Designing a nanobody against the PRC barrel domain of RimM

The target was the PRC barrel domain of RimM, a ribosome maturation factor from Deinococcus radiodurans.

Target sequence: EGTFYYHDLRGLEVYGAGGERLGTVSDVMDAGHQDLLVVDYGGGTSFVPLQAPYVEVPLAGGKPGAVHLTADAPAGL

Starting nanobody (VHH) sequence: QLQLVESGGGLVQAGGSMRLSCAASRNIDNILMGWHRQAPGKQRELVAKIFDSYIDYADSVKGRFTISRDNTKNTVYLQMNSLKVEDTAVYYCAAFDFDEGQTYWGQGTQVTVSS

Modelled complex:
């Protein structure tokens, strides 16, 4: 439940598990077995699987306002 | 398990070029691939990474190095042009599997740039 359109995520602020601002959503991509959140953090790009428990997207008035990574989110390269 | 084998390193004169290859033991379509390097006395650093159409480079190599991949051969390349003495390092192929949440490393290949 709590559905949203992927294009609504583009441009949103991304926050880490400690509440720190990490960057912005630049894209959401289909990687076959899962969708990936593409995060532009100013010095490069990170990729996070767009799924619980890695990512929380609270809705305000039915629309996403920000993206929150949890402590479980993988670090990548 | 994912095994990575680097090749192509060696000795090269400053201003020269070299291409590194990294062969993966399985399909890399959904794998974030990259190159790191570690110079003597320094911390290992990201050089370049590639996933789908997204490519990032370290500032120190932009315009000189090019990462690419051939998914039909499960191989990633690092083309290094205009090499400098400060590019001397052991270069490691790295892979991150999103499904497993794991990073894999090769054994590394030495690149030595002589003046």
């Amino acid at each position: 439940e709590g559905t949203f359109y992927y294009h609504d995520l583009r441009g949103l602020e991304v926050y880490g598990a400690g509440g720190e601002r990490l960057g912005t959503v630049s894209d959401v991509m289909d990687a076959g077995h899962q969708d990936l959140l593409v995060v532009d953090y100013g010095g490069g790009t990170s990729f996070v699987p767009l799924q619980a428990p890695y990512v929380e997207v609270p809705l305000a008035g039915g629309k996403p306002g920000a993206v929150h990574l949890t402590a479980d989110a993988p670090a990548g390269l | 398990q994912l095994q990575l084998v680097e090749s192509g390193g060696g000795l090269v004169q400053a201003g020269g070029s070299m291409r590194l290859s990294c062969a993966a033991s399985r399909n890399i379509d959904n794998i974030l691939m990259g190159w790191h390097r570690q110079a003597p006395g320094k911390q290992r650093e990201l050089v370049a990474k590639i996933f789908d159409s997204y490519i990032d480079y370290a500032d120190s190599v932009k315009g000189r190095f090019t990462i690419s991949r051939d998914n039909t051969k499960n191989t990633v390349y690092l083309q290094m042009n205009s090499l400098k003495v400060e590019d001397t390092a052991v270069y490691y192929c790295a892979a991150f599997d999103f499904d497993e949440g794991q990073t894999y490393w090769g054994q590394g290949t030495q690149v030595t740039v002589s003046s």

The site spanned several target strands and nearby loops. The strands presented the hydrophobic Met29, Leu36, Val38 and Phe47 alongside the polar Asp27 and Thr45, while the loops included Ala31 to Gln34 and the C-terminal stretch holding Pro74, Gly76 and Leu77. Residues are numbered sequentially along each chain, not by an antibody convention.

All structures and binding effects described here were computed rather than measured. Each variant was made from the best design so far, called the current lead, which at first was the starting nanobody.

With glutamate in place of the binder's Gly34, in CDR1, affinity was estimated to be lower than that of the current lead. Glycine had only grazed target Leu77, and the variant could not be placed reliably on the target. A larger, charged side chain was probably a poor neighbor for that leucine. The change was dropped.

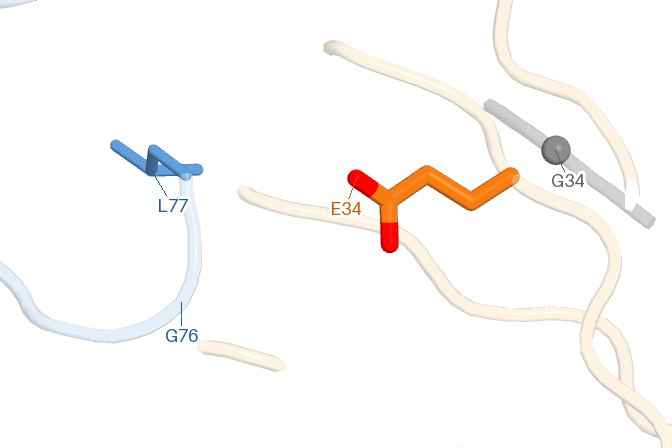
Glutamate in place of binder Gly34 near target Gly76 and Leu77, with the old residue in gray, the new one in orange and target residues in blue. Throughout, dashed lines are the polar contacts of just the one model drawn; some don't hold up in repeat predictions, and the text doesn't count them.

As a result of arginine in place of the binder's Tyr54, in CDR2, some predicted affinity was lost. Tyrosine had hydrogen-bonded to target Asp27 while lying against target Met29, Val38 and Phe47. The variant had no dependable bound structure, but one inference is that a flexible, charged chain could not substitute for the ring. Tyrosine stayed.

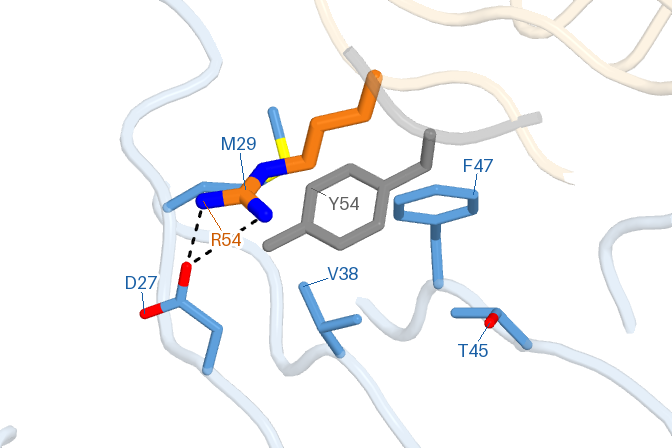
Arginine in place of binder Tyr54, with target Asp27, Met29, Val38 and Phe47.

Glutamine in place of Asp56 in the binder's CDR2 was expected to lower affinity. Aspartate had rested on target Gly44 and Thr45 and hydrogen-bonded to the Thr45 backbone. Glutamine's contacts were uncertain, though its extra length may have been awkward so close to the target's main chain. The current lead was unchanged.

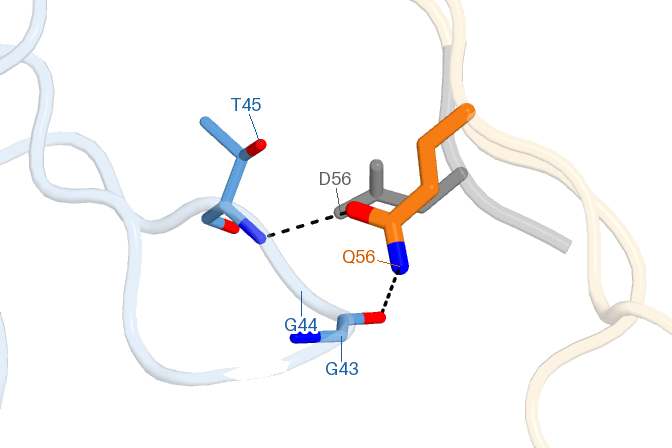
Glutamine in place of binder Asp56, with target Gly43, Gly44 and Thr45.

With phenylalanine in place of the binder's Leu32, in CDR1, affinity was estimated to be far lower than that of the current lead. Leucine had nestled against target Phe47 and Leu77, and no convincing complex emerged for the variant. Since both side chains are hydrophobic, the likely problem was the size and rigidity of the ring. Leucine was retained.

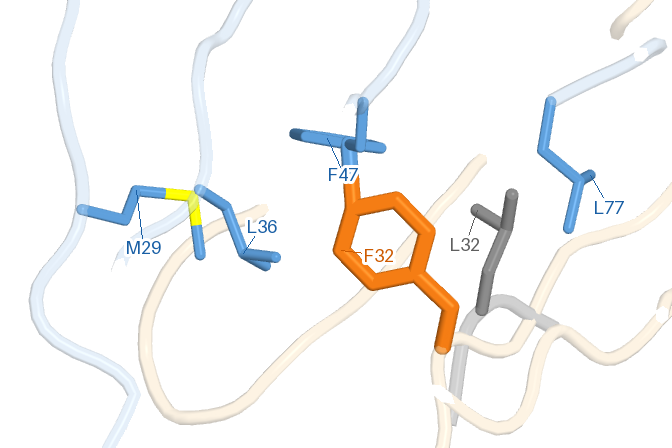
Phenylalanine in place of binder Leu32, with target Met29, Leu36, Phe47 and Leu77.

As a result of phenylalanine in place of Tyr54 and serine in place of Asp56, both in the binder's CDR2, much predicted affinity was lost. The first change removed the hydroxyl available to target Asp27, and the second shortened the side chain that had met target Gly44 and Thr45. The variant's position on the target was unresolved, and neither change could be blamed alone. Both were discarded.

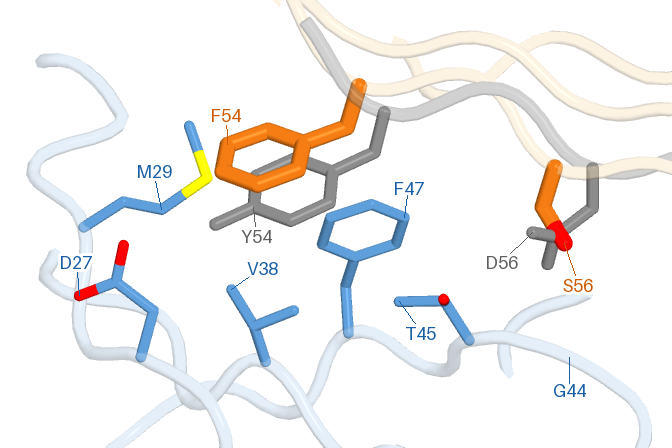
Phenylalanine in place of binder Tyr54 and serine in place of binder Asp56, with target Asp27, Met29, Val38, Gly44, Thr45 and Phe47.

Lysine in place of Asp99 in the binder's CDR3 was expected to leave affinity about intact. Aspartate had hydrogen-bonded to target Gln34, and lysine bonded to the same residue through its own backbone. That a charge reversal was tolerated suggested that negative charge was not essential here. With no clear gain, the current lead kept aspartate.

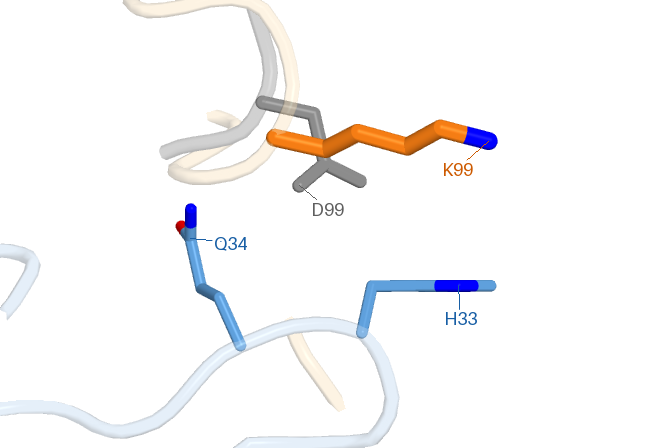
Lysine in place of binder Asp99, with target His33 and Gln34.

With glutamate in place of the binder's Tyr54, affinity was estimated to be far below that of the current lead. No trustworthy contacts could be read for the variant. Glutamate removed the ring that had covered target Met29, Val38 and Phe47, and its negative charge would plausibly have been repelled by target Asp27. The change was set aside.

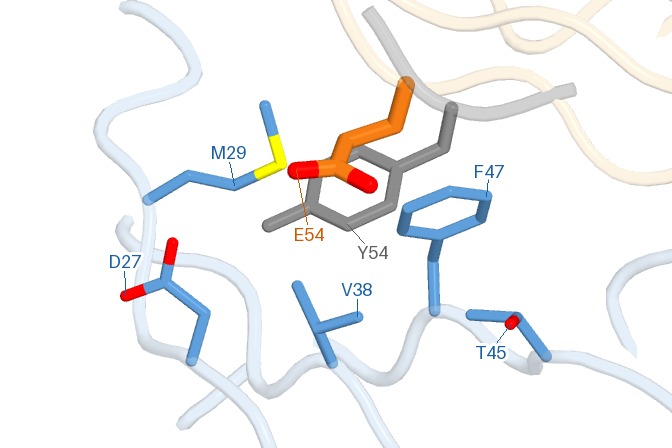
Glutamate in place of binder Tyr54, with target Asp27, Met29, Val38 and Phe47.

As a result of phenylalanine in place of Asn30 in the binder's CDR1 and arginine in place of Ser53 in its CDR2, predicted affinity was gained. Asparagine had just brushed target Ala31, whereas phenylalanine lay against Ala31 and Gly32, small residues that leave room for a flat ring to approach the backbone. Serine had lacked a consistent partner, whereas arginine formed a salt bridge with target Asp27. Either new interaction, or both, could have supplied the gain. This variant became the current lead.

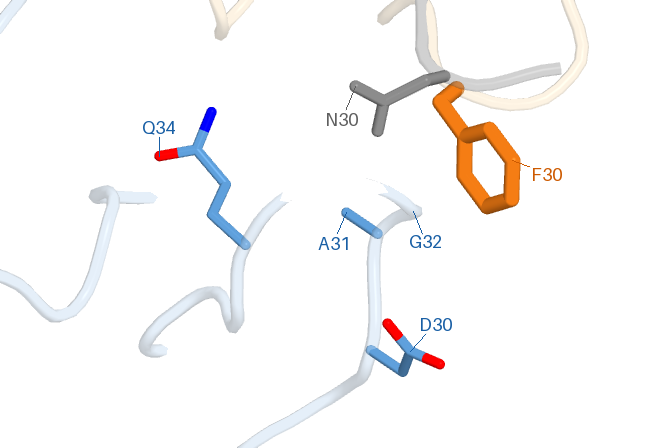
Phenylalanine in place of binder Asn30, with target Asp30, Ala31, Gly32 and Gln34.

Arginine in place of the binder's Tyr54, now next to Arg53, was expected to lower affinity. Arg54 formed a salt bridge with target Asp27 and still touched target Val38 and Phe47, but not Met29. Binder Arg53 lost its own bridge to Asp27, while binder Lys49 gained a hydrogen bond to the backbone of target Leu77. The two arginines seemed to compete for one carboxylate, so the ring was given up with no net gain in charge pairing. Tyrosine was kept.

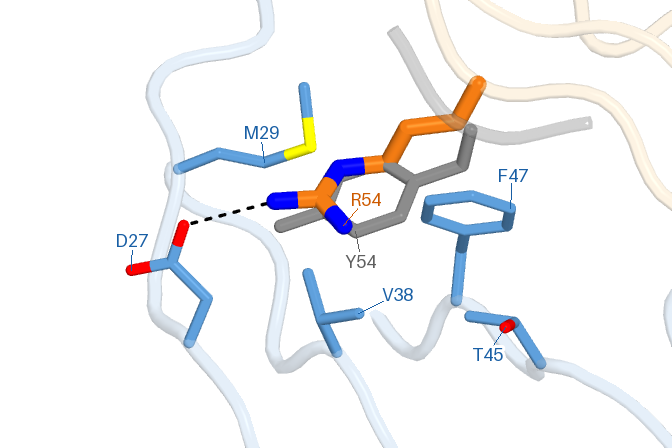
Arginine in place of binder Tyr54, shown with target Asp27, Met29, Val38, Thr45 and Phe47.

With glycine in place of both Arg53 and Asp99 in the binder, affinity was estimated to be lower than that of the current lead. Arg53 had paired with target Asp27, and Asp99 by this point leaned on target His33 and hydrogen-bonded to both His33 and Gln34. Neither glycine made a lasting contact. Lost interactions and looser loops could both have contributed, and the cost could not be divided between the two positions. Neither change was carried forward.

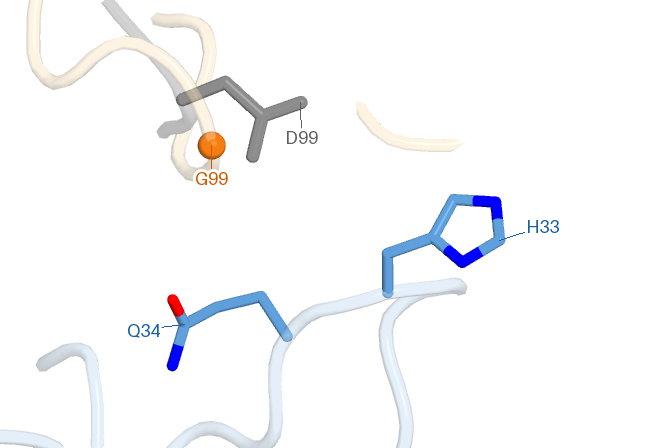
Glycine in place of binder Asp99, with target His33 and Gln34.

As a result of leucine in place of the binder's Phe51, in CDR2, affinity was predicted to rise. Phenylalanine had contacted target Met29, Leu36 and Phe47, while leucine kept only Met29 and Phe47. The contacts alone did not explain the gain, though a smaller hydrophobic side chain may have fitted more comfortably. The Leu51 variant became the current lead.

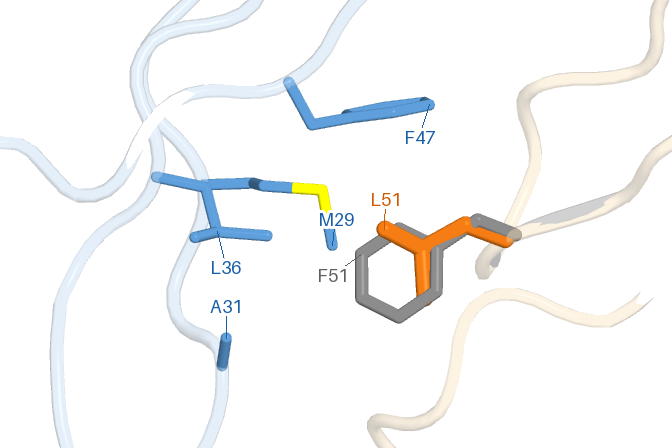
Leucine in place of binder Phe51, with target Met29, Ala31, Leu36 and Phe47.

Tryptophan in place of Met33 in the binder's CDR1, together with glycine in place of Ala95 in its CDR3, was expected to lower affinity. Both original residues had made only glancing contact with target Leu77. Tryptophan did no more despite its bulk, glycine lost even that touch, and binder Phe96 came away from target Pro74. The pair may have disturbed the support for CDR3, and both changes were dropped.

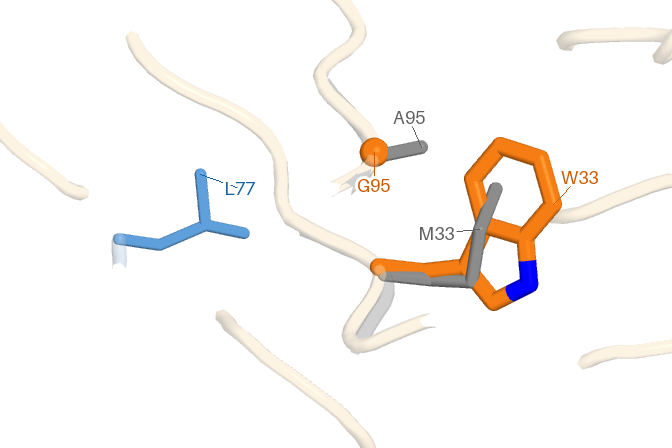
Tryptophan in place of binder Met33 and glycine in place of binder Ala95, with target Leu77.

With proline in place of the binder's Phe96, in CDR3, affinity was estimated to be far lower than that of the current lead. Phenylalanine had spread across target Pro74, Gly76 and Leu77, and the variant yielded no reliable binding arrangement. Proline lacks that broad aromatic surface and also constrains the backbone, either of which might have mattered. Phenylalanine remained.

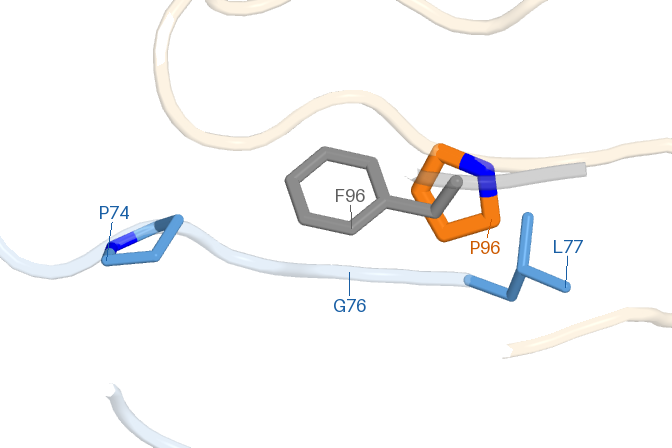
Proline in place of binder Phe96, overlaid on the earlier design's pose, with target Pro74, Gly76 and Leu77.

As a result of valine in place of the binder's Tyr54, predicted affinity fell. Valine still met target Phe47, but the contacts with target Met29 and Val38 and the hydrogen bond to target Asp27 were gone. It was apparently too short to span the patch, and it had no polar tip to offer. The current lead stood.

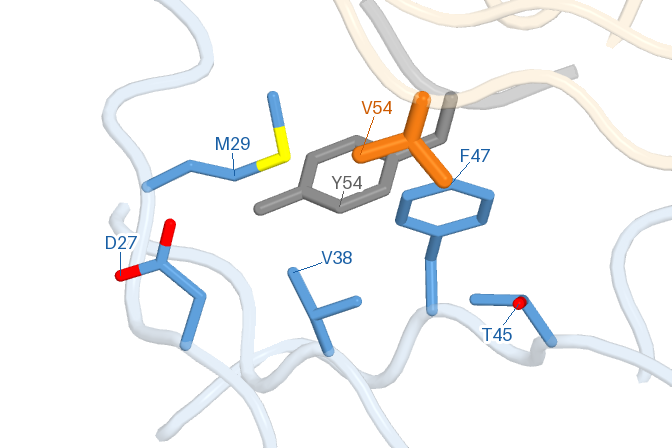
Valine in place of binder Tyr54, with target Asp27, Met29, Val38 and Phe47.

Arginine in place of Tyr54, this time in the binder carrying Leu51, was expected to lower affinity sharply. Arginine lay along target Asp27, Met29, Val38 and Phe47 and formed a salt bridge with Asp27, and binder Asp56 gained a hydrogen bond to target Thr45. Binder Arg53, however, again lost its bridge. Touching the same residues evidently did not reproduce the fit of tyrosine, although the contacts did not explain the size of the drop. The change was not adopted.

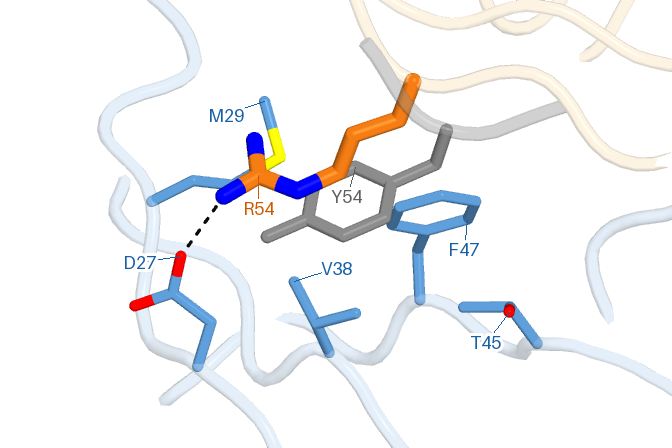
Arginine in place of binder Tyr54, alongside target Asp27, Met29, Val38, Thr45 and Phe47.

With methionine in place of the binder's Gly101, in CDR3, affinity was estimated to be far higher than that of the current lead. Glycine had made no stable contact, whereas methionine reached the target's own Tyr54 and its Pro74. Other binder residues gained contacts too: Leu32 with target Gly76, framework His36 with target Leu77, and Phe98 with target Pro74. A long, pliable, nonpolar side chain suits the faces of such rings, and it probably helped the binder settle against the target's C-terminal stretch. This variant became the current lead.

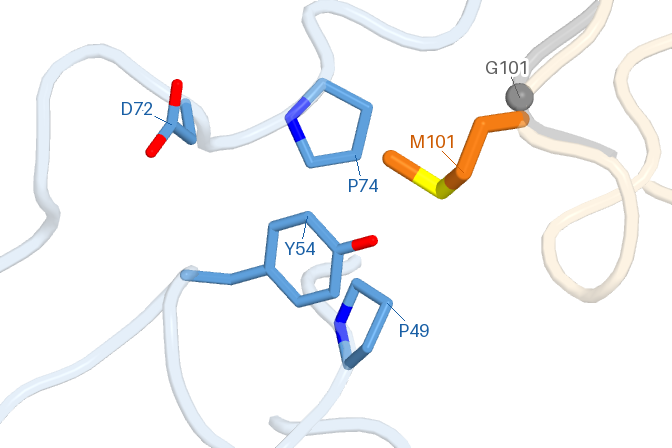
Methionine in place of binder Gly101, with target Pro49, Tyr54, Asp72 and Pro74.

As a result of leucine in place of the binder's Tyr54, a great deal of predicted affinity was lost. Leucine held on to target Val38 and Phe47 but gave up tyrosine's contacts with target Met29 and Thr45 and its hydrogen bond to target Asp27. Binder Arg53 also lost its salt bridge, and binder Leu32 parted from target Gly76. Hydrophobicity alone thus appeared insufficient at this position, and tyrosine was retained.

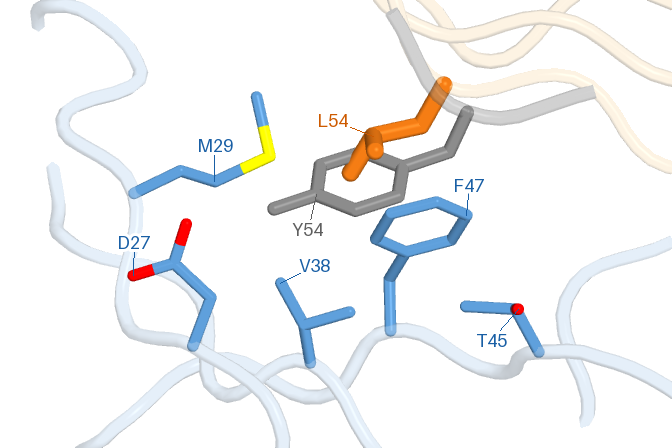
Leucine in place of binder Tyr54, with target Asp27, Met29, Val38, Thr45 and Phe47.

Threonine in place of Asp56 in the binder was expected to leave affinity roughly unchanged. It preserved the contact with target Gly44 and the hydrogen bond to the backbone of target Thr45, though it no longer packed against Thr45. Set beside the glutamine result, this suggested that compact size and hydrogen bonding mattered more here than charge. The current lead kept aspartate.

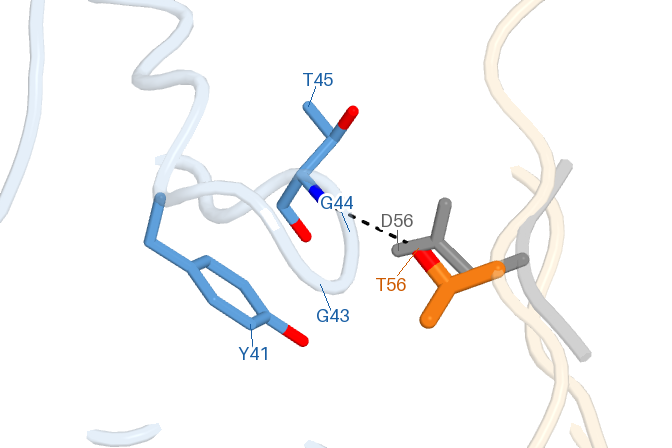
Threonine in place of binder Asp56, with target Tyr41, Gly43, Gly44 and Thr45.

The best design overall carried phenylalanine in place of Asn30, leucine in place of Phe51, arginine in place of Ser53 and methionine in place of Gly101. Its predicted affinity was far higher than that of the starting nanobody, and its interface was modelled with confidence.

Final sequence: QLQLVESGGGLVQAGGSMRLSCAASRNIDFILMGWHRQAPGKQRELVAKILDRYIDYADSVKGRFTISRDNTKNTVYLQMNSLKVEDTAVYYCAAFDFDEMQTYWGQGTQVTVSS

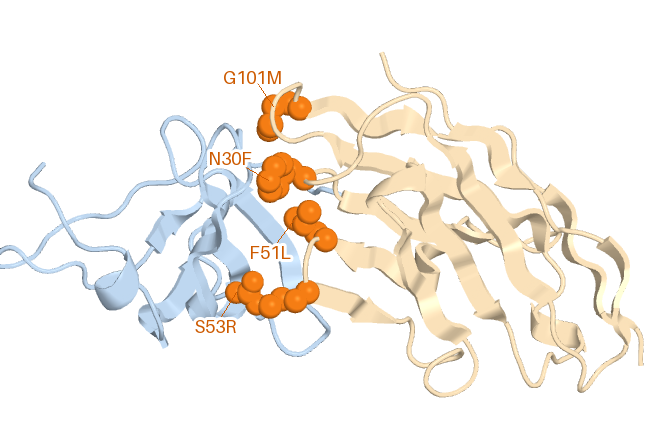
The whole final complex, with the target in pale blue, the binder in pale orange and the side chains that differ from the start as orange spheres.

Taken together, the predictions favored a binder that covered the target's hydrophobic strand surface and C-terminal stretch with well-fitted nonpolar side chains. Binder Leu32 linked the two regions through target Phe47 and Leu77, binder Leu51 met target Met29 and Phe47, and at both positions leucine was preferred to phenylalanine. In CDR3, aromatic Phe96 covered target Pro74, Gly76 and Leu77, and Phe98, which was never varied, extended from target Leu36 and Phe47 to Pro74. A long nonpolar side chain at binder position 101, reaching target Tyr54 and Pro74, brought the largest predicted gain.

Around target Asp27, the predictions favored tyrosine at binder position 54 over every replacement tried, probably because it combined a ring for packing with a hydroxyl for bonding. They also favored Arg53 for a salt bridge to that aspartate and Phe30 for packing on target Ala31 and Gly32, although these two were credited only as a pair. Binder position 56 suited a compact polar residue, aspartate or threonine, bonded to the backbone of target Thr45, and position 99 accepted either charge while keeping a bond to target Gln34.

The changes to avoid, according to the predictions, were replacing binder Tyr54 with charged or aliphatic residues, adding a ring at position 32, and placing glutamate at 34, glutamine at 56 or proline at 96. The paired changes to phenylalanine at 54 and serine at 56, glycine at 53 and 99, and tryptophan at 33 and glycine at 95 were also disfavored.